Mutations in a minibinder modelled against a secreted protein

The target, a secreted protein or one domain of it: MRRVMAAVPPQPPDPVPAPESLMRTEFAFELPRGYVDDTGVVHRSGVMRLATARDELVPLRDDRVRENAAYLTVVLLARVIERIGTVTDVHVGVVENLFASDLAFLQDMYRRINSEGHTRAAVACPECGHGFSVDVAGGRLGES

The starting binder, a helical design of 65 residues: SLFFEAKELLEAYQSAKREGSIPDEELESAFERLLDAIDNGESLSTIIYAMKELANAIERYRRRQ

Folding the sequences together gives this model.
């Protein structure tokens, strides 16, 4: 039997991050068709992060969005996609050049990951200060 | 979601402006107040209220056209 002396002590700290202090905020994806870059390379893998309230509101200030509401989705996705393949600067130009099926896939993924784990937001009426709740990210935890 | 509601509201605003022919100070002031609330980092409740005010302003604008 190999005596139990196999333990070269693993000197590097555990590569696993500290999960209790860091919830999962990044999600991998595979695009149905893939992004074709300017060299013709097709990129299918990527990473999307969770959106903050700021991510969902700031795109309303974008001048392209003001002129054409269709850009709201494009600007939003450009904020939350960390990379597509080796492309790490996923700006509006990258997103607007995605195939339509890939864009639709990313919109669906966006909705799914941002709907889970979120709670209702407390909202106060500016006139009277009376509080009430609204779903911000749509986490459906029905107790039925 | 907030994003979906914001998108629908923006689309309604742009549609109303395309269909109307007369500039409207109430409509534009409501839109400007929403953008200011966002830019100033105001609370979600304040931003949602501004969105509701804009929705109402859009309806009034369409009736006046």
């Amino acid at each position: 039997m190999r005596r139990v002396m196999a333990a070269v002590p693993p000197q590097p700290p555990d590569p696993v991050p500290a999960p209790e202090s860091l919830m999962r905020t990044e999600f991998a994806f595979e695009l149905p068709r893939g992004y074709v870059d300017d060299t013709g390379v097709v990129h299918r893998s990527g990473v999307m992060r969770l959106a903050t309230a700021r991510d969902e509101l700031v795109p309303l200030r974008d001048d392209r969005v003001r002129e054409n509401a269709a850009y709201l989705t494009v600007v939003l996705l450009a904020r939350v996609i960390e990379r597509i393949g080796t492309v790490t600067d996923v700006h509006v130009g990258v997103v607007e050049n995605l195939f339509a099926s890939d864009l639709a896939f990313l919109q669906d993924m966006y909705r799914r990951i941002n709907s889970e784990g979120h709670t209702r937001a407390a909202v106060a009426c500016p006139e009277c200060g009376h509080g009430f709740s609204v779903d911000v990210a749509g986490g459906r935890l029905g107790e039925s | 979601s907030l994003f979906f509601e914001a998108k629908e509201l923006l689309e309604a605003y742009q549609s109303a402006k395309r269909e109307g022919s007369i500039p409207d100070e109430e409509l534009e002031s409501a839109f400007e107040r929403l953008l200011d609330a966002i830019d100033n980092g105001e609370s979600l409740s304040t931003i949602i209220y501004a969105m509701k005010e804009l929705a109402n302003a859009i309806e009034r604008y369409r009736r006046r056209q």

The site was a largely helical surface of the target. It combined nonpolar side chains (A53, L57, L60, V65, A69, A70, L72, L76) with charged ones (E56, R61, R66, E67) and the polar N68, T73, Q107 and Y110. All structures were computed, as was every verdict on whether a mutation helped or harmed binding; nothing was measured. Each step altered the working design, the best so far. Initially this was the starting binder, which could not be placed on the target with confidence.

Step 1. F3R and Q14E, both in the binder's first helix, ranked lower than the starting design and were discarded. They replaced an aromatic ring and a neutral amide with charged groups. Neither design had a reliable pose, so contacts could not explain the difference.

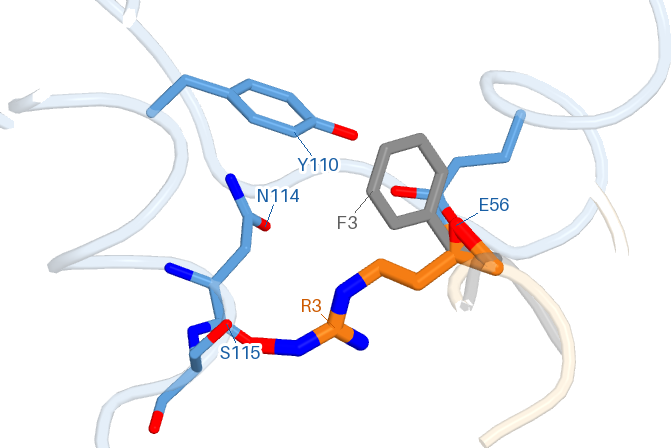
F3R near target E56 and Y110, with the old binder overlaid on the new pose; in close-ups the old side chain is gray, the new one orange and target residues blue. The close-ups each come from a single predicted structure, whose polar contacts are dashed; the discussion ignores those that don't recur across predictions.

Step 2. L2S in the first helix and I48L in the third gave a lower rank and were dropped. One exchanged a hydrophobic side chain for a small polar one, while the other only moved a branch point. The binder's placement remained too uncertain to interpret.

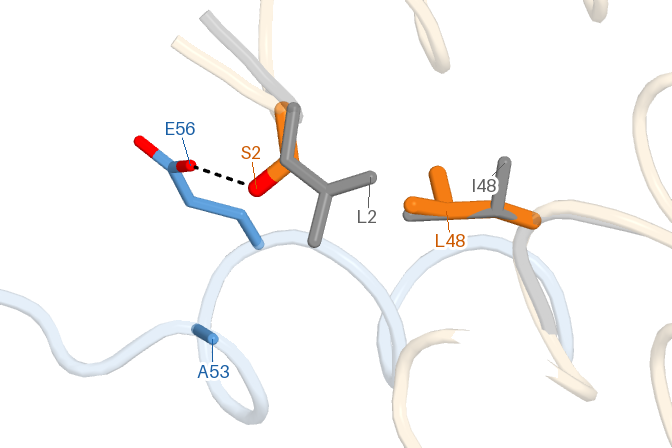
L2S and I48L, with target A53 and E56.

Step 3. With A6L and L10A in the first helix, the binder ranked higher and became the working design. A credible pose emerged, in which L6 lay against target L60 and A10 grazed target L60, A69 and L72. Moving the bulky side chain back by one helical turn may have matched this nonpolar patch better, though neither mutation was tried alone.

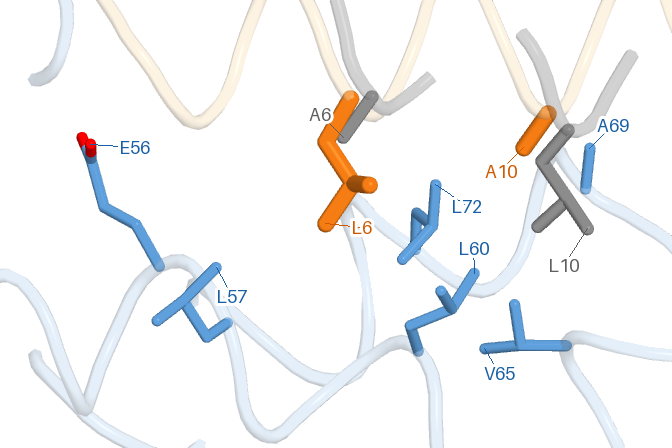
A6L and L10A among target L57, L60, A69 and L72.

Step 4. F4Y in the first helix and E32D in the second ranked far lower and were rejected. Binder F4 had rested on target Y110 and R111, and binder E32 had formed a salt bridge with target R66. The variant had no dependable pose. Aspartate keeps the charge but has less reach, and tyrosine adds a hydroxyl to accommodate; either could have mattered.

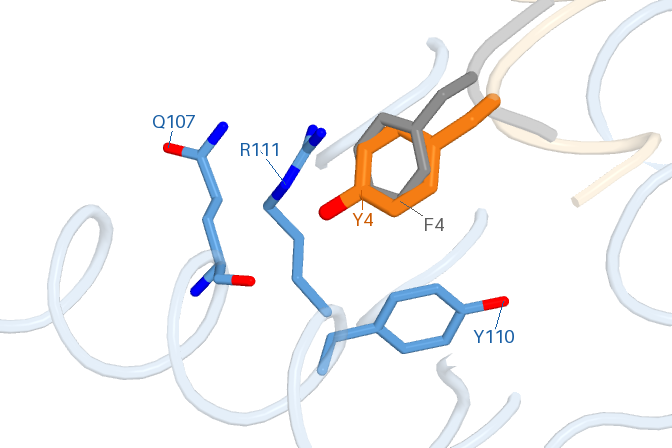
F4Y beside target Q107, Y110 and R111, overlaid on the earlier pose.

Step 5. F4Q alone ranked lower, so phenylalanine stayed. The pose again became uncertain. A flat ring can lie against both an aromatic side chain and an arginine, and the flexible, polar glutamine was probably a poorer partner for target Y110 and R111.

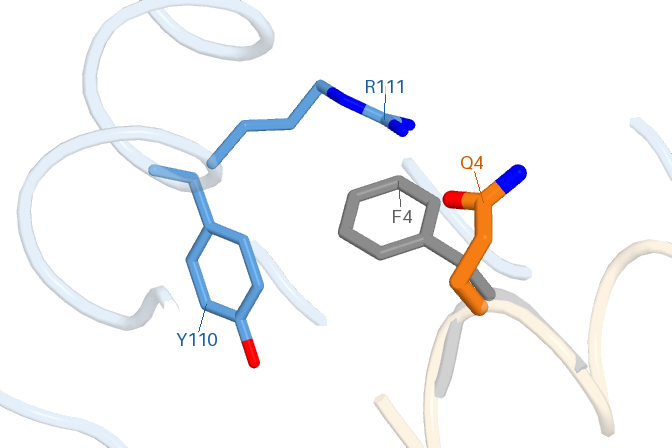
F4Q beside target Y110 and R111, overlaid on the earlier pose.

Step 6. F31Y, in the second helix, ranked far higher and was carried forward. Both rings packed against target R66, so the contacts did not account for so large a gain. Tyrosine may suit the neighborhood of an arginine because it retains the aromatic face while adding a polar edge.

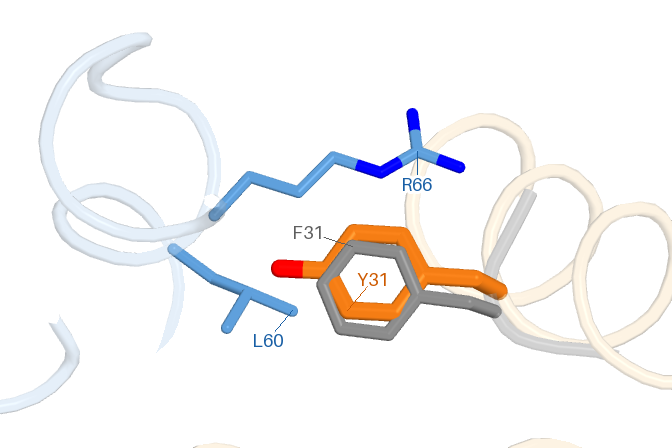
F31Y with target L60 and R66.

Step 7. F3Q in the first helix, with E28D and E32Y in the second, ranked far lower and was set aside. Binder F3 had nestled among target E56, L72, T73 and L76, its backbone hydrogen-bonded to E56. Binder E28 and E32 had each formed a salt bridge with target R66. Removing the ring, shortening one acid and replacing the other disturbed two regions at once, and no trustworthy pose remained.

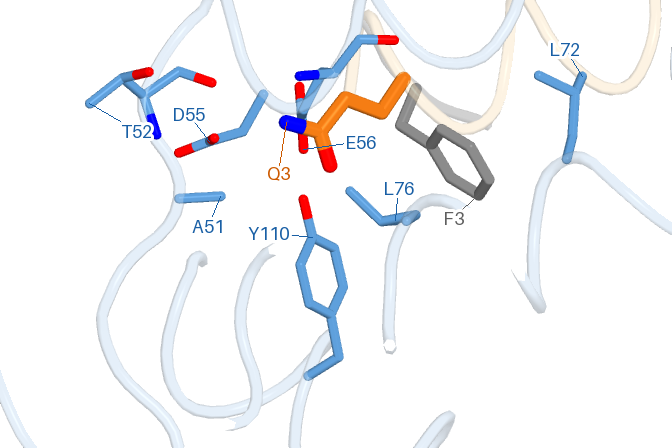
F3Q near target E56, L72 and L76, overlaid on the earlier pose.

Step 8. L6S and K7S, neighbors in the first helix, produced a far lower rank and were not kept. In the working design, L6 now lay on target L57 and K7 on target L72. In the variant the binder shifted, with S6 meeting target L60 and S7 only brushing L72. Binder E32 also lost its salt bridge to target R66, and binder L34 left target L60. The serines probably offered too little nonpolar surface to hold the helix in position.

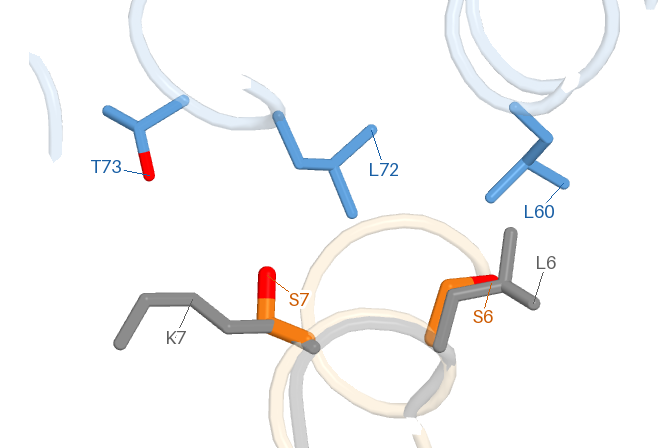
L6S and K7S with target L60, L72 and T73.

Step 9. L2E and F4L in the first helix, joined by L35G in the second, ranked far lower and were abandoned. Binder L2, F4 and L35 had covered target L57, R111 and L60, respectively; the variant could not be placed reliably. A charge beside a leucine, the loss of a ring and a helix-destabilizing glycine were all plausible causes.

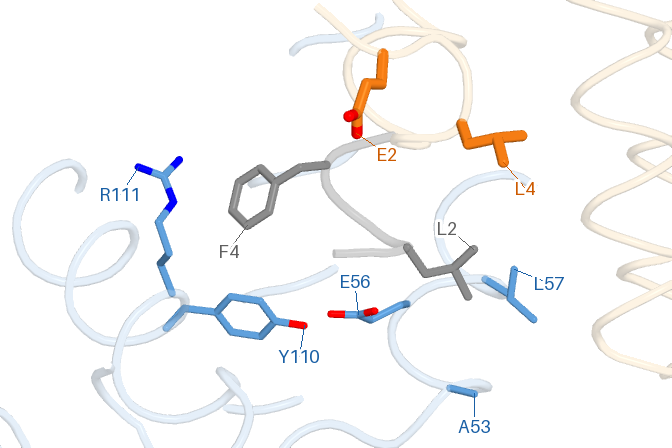
L2E and F4L near target E56, L57, Y110 and R111, overlaid on the earlier pose.

Step 10. On its own, L2K ranked far lower, and the working design kept its leucine. Binder L2 had packed against target L57, whereas the lysine variant had no settled pose. Although target E56 was nearby, the position appeared to need a nonpolar side chain more than a complementary charge.

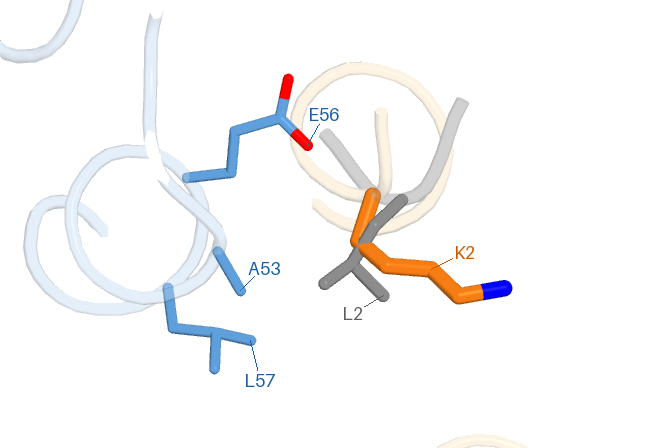
L2K near target A53, E56 and L57, overlaid on the earlier pose.

Step 11. E11F in the first helix and S21K in a loop ranked higher, and both were adopted. Binder E11 had scarcely reached target A69, but F11 covered both A69 and A70. Binder K7 also gained a hydrogen bond to target T73. Alanines leave room for a broad ring to lie close to the backbone, and position 21 made no lasting target contact before or after. F11 was thus the likelier contributor, although it was not tested separately.

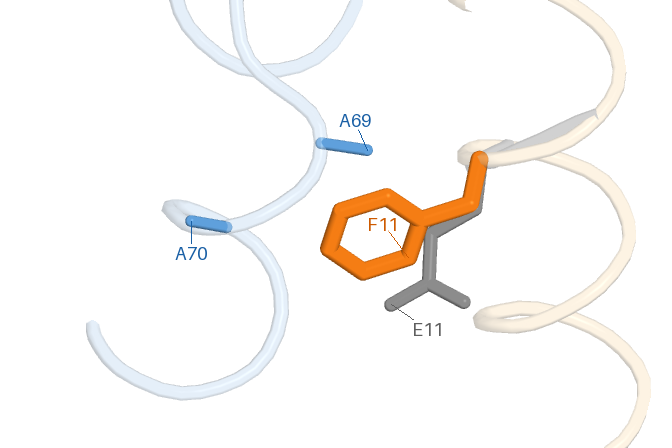
E11F with target A69 and A70.

Step 12. L2F and F4Y, near the start of the first helix, ranked far lower and were discarded. F2 still packed on target L57 but lacked the backbone hydrogen bond that L2 had made with target D135. Y4 lay on target R111, while F4 by then had no persistent contact. Hydrogen bonds also appeared from binder S1 to target E56 and from binder Q14 to the backbone of target E67. With gains alongside the loss, the contacts did not readily explain the fall.

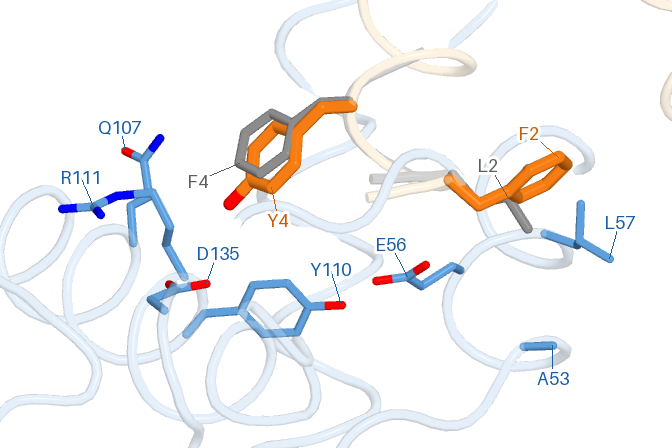
L2F and F4Y among target L57, Y110, R111 and D135.

Step 13. F11E, Y31F and K52E, one in each helix, gave a far lower rank and were rejected. The first two reversed earlier mutations. E11 made only glancing contact with target A69, while F31 kept target R66 and added L60. E52 lost the packing of K52 on target F132. Also gone were the hydrogen bond from binder K7 to target T73 and the packing of binder Y13 on R66. The result agreed with steps 6 and 11 without separating the three effects.

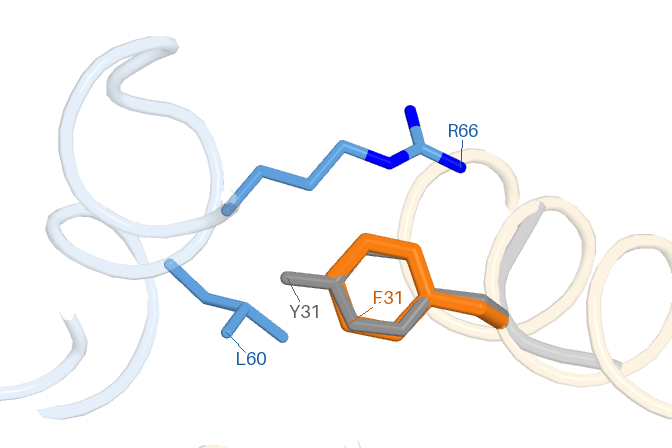
Y31F with target L60 and R66.

Step 14. F3Y and Y13E in the first helix, with L35W in the second, ranked far lower and were dropped. Binder F3 had sat among target E56, L72 and L76, and binder L35 against target L60 and R61. Binder Y13 had both packed on and hydrogen-bonded to target R66. No convincing pose survived. The larger side chains may have crowded their sites, or glutamate may have been a poor substitute for a ring beside the arginine.

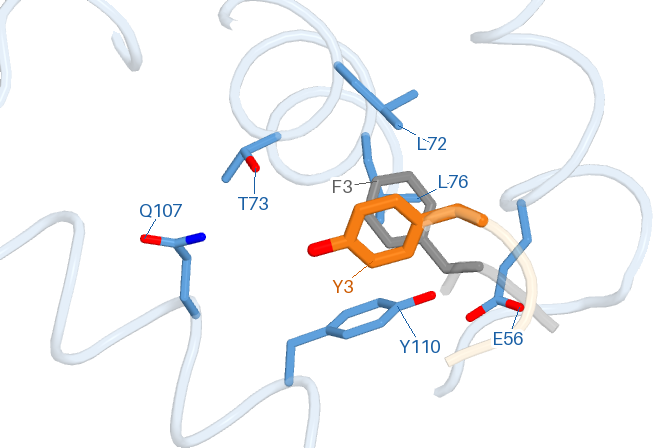
F3Y among target E56, L72, T73 and L76.

Step 15. Q14E in the first helix, with I48R and I58T in the third, ranked higher and became the working design. Q14 had hydrogen-bonded to the backbone of target A69, whereas E14 merely skimmed target E67, N68 and A69. R48 gave up the packing of I48 on target V123, F132 and V134, and position 58 stayed clear of the target. Binder E28 gained a backbone hydrogen bond to target R66, but binder L6 and K7 lost their packing on target L60 and L72. These changes, mostly losses, left the improvement unexplained. Q14E had also been part of the lower-ranking pair in step 1, so its own value remained unknown.

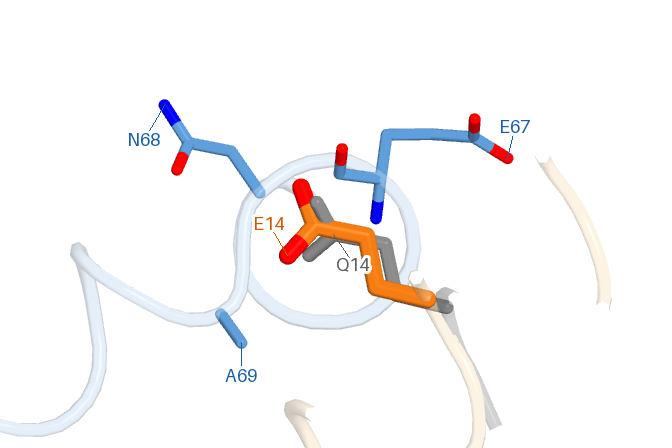
Q14E beside target E67, N68 and A69.

Step 16. F3K and Y13A, both in the first helix, ranked far lower and were not retained. They removed the ring lodged among target E56, L72, T73 and L76 and the ring hydrogen-bonded to target R66. The pose became uncertain, consistent with at least one of them serving as an anchor.

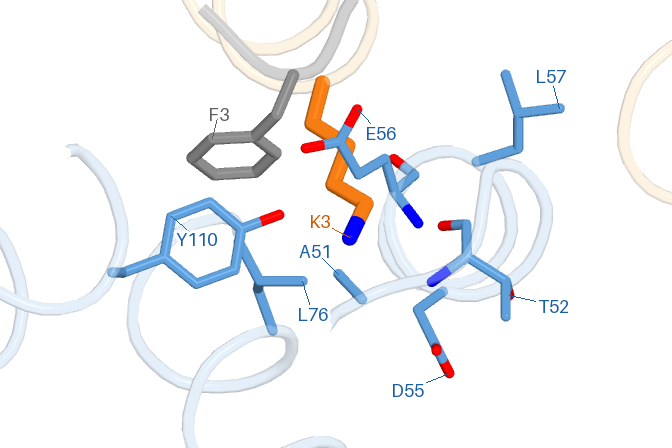
F3K near target E56, L57 and L76, overlaid on the earlier pose.

Step 17. Y31Q in the second helix and I47M in the third ranked far lower, leaving the working design unchanged. Binder Y31 had lain against target R66 and binder I47 against target L57; the variant had no reliable placement. Glutamine offers polarity without an aromatic face, and methionine is more flexible than isoleucine, so either mutation could have loosened the fit.

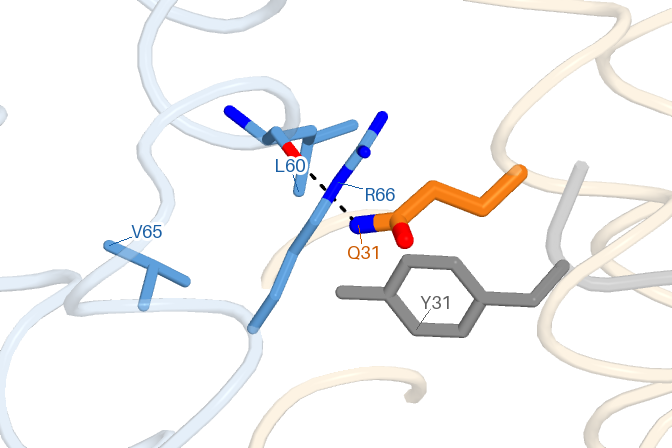
Y31Q with target L60, V65 and R66.

The best design overall came from step 15 and carried A6L, L10A, E11F, Q14E, S21K, F31Y, I48R and I58T. It ranked far higher than the start, and its interface was predicted with confidence.

Its sequence: SLFFELKELAFAYESAKREGKIPDEELESAYERLLDAIDNGESLSTIRYAMKELANATERYRRRQ

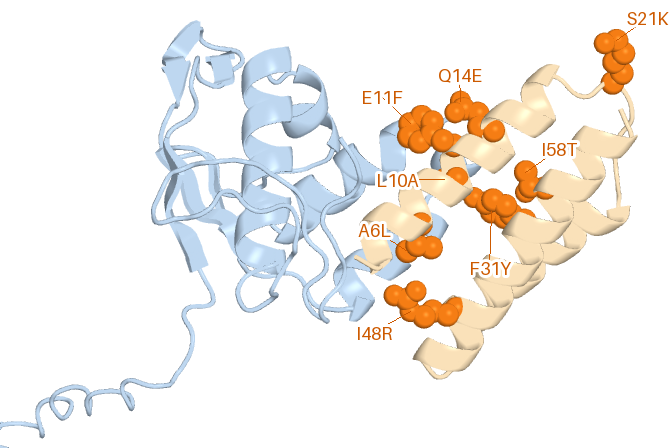
The final complex, with the target pale blue, the binder pale orange and side chains that differ from the start shown as orange spheres.

The predictions favored a hydrophobic cover for target L57 and L60, supplied by binder L2, L6, L34, L35, I38 and I47. They also favored phenylalanine at binder position 3, against target E56, L72, T73 and L76, and at position 11, over target A69 and A70. Around target R66, the preferred arrangement combined rings and acids: binder Y13 and Y31 packed against it, Y13 added a hydrogen bond, and E28 and E32 formed salt bridges. Binder D39 paired similarly with target R61.

The firmest guidance came from single mutations, which favored tyrosine over phenylalanine at binder position 31, leucine over lysine at 2, and phenylalanine over glutamine at 4, although F4 was not among the final contacts. The combined mutations argued more tentatively against enlarging side chains that already fitted, shortening the glutamates facing target R66, removing the rings at binder positions 3, 11, 13 and 31, or putting small or charged residues against the target's leucines.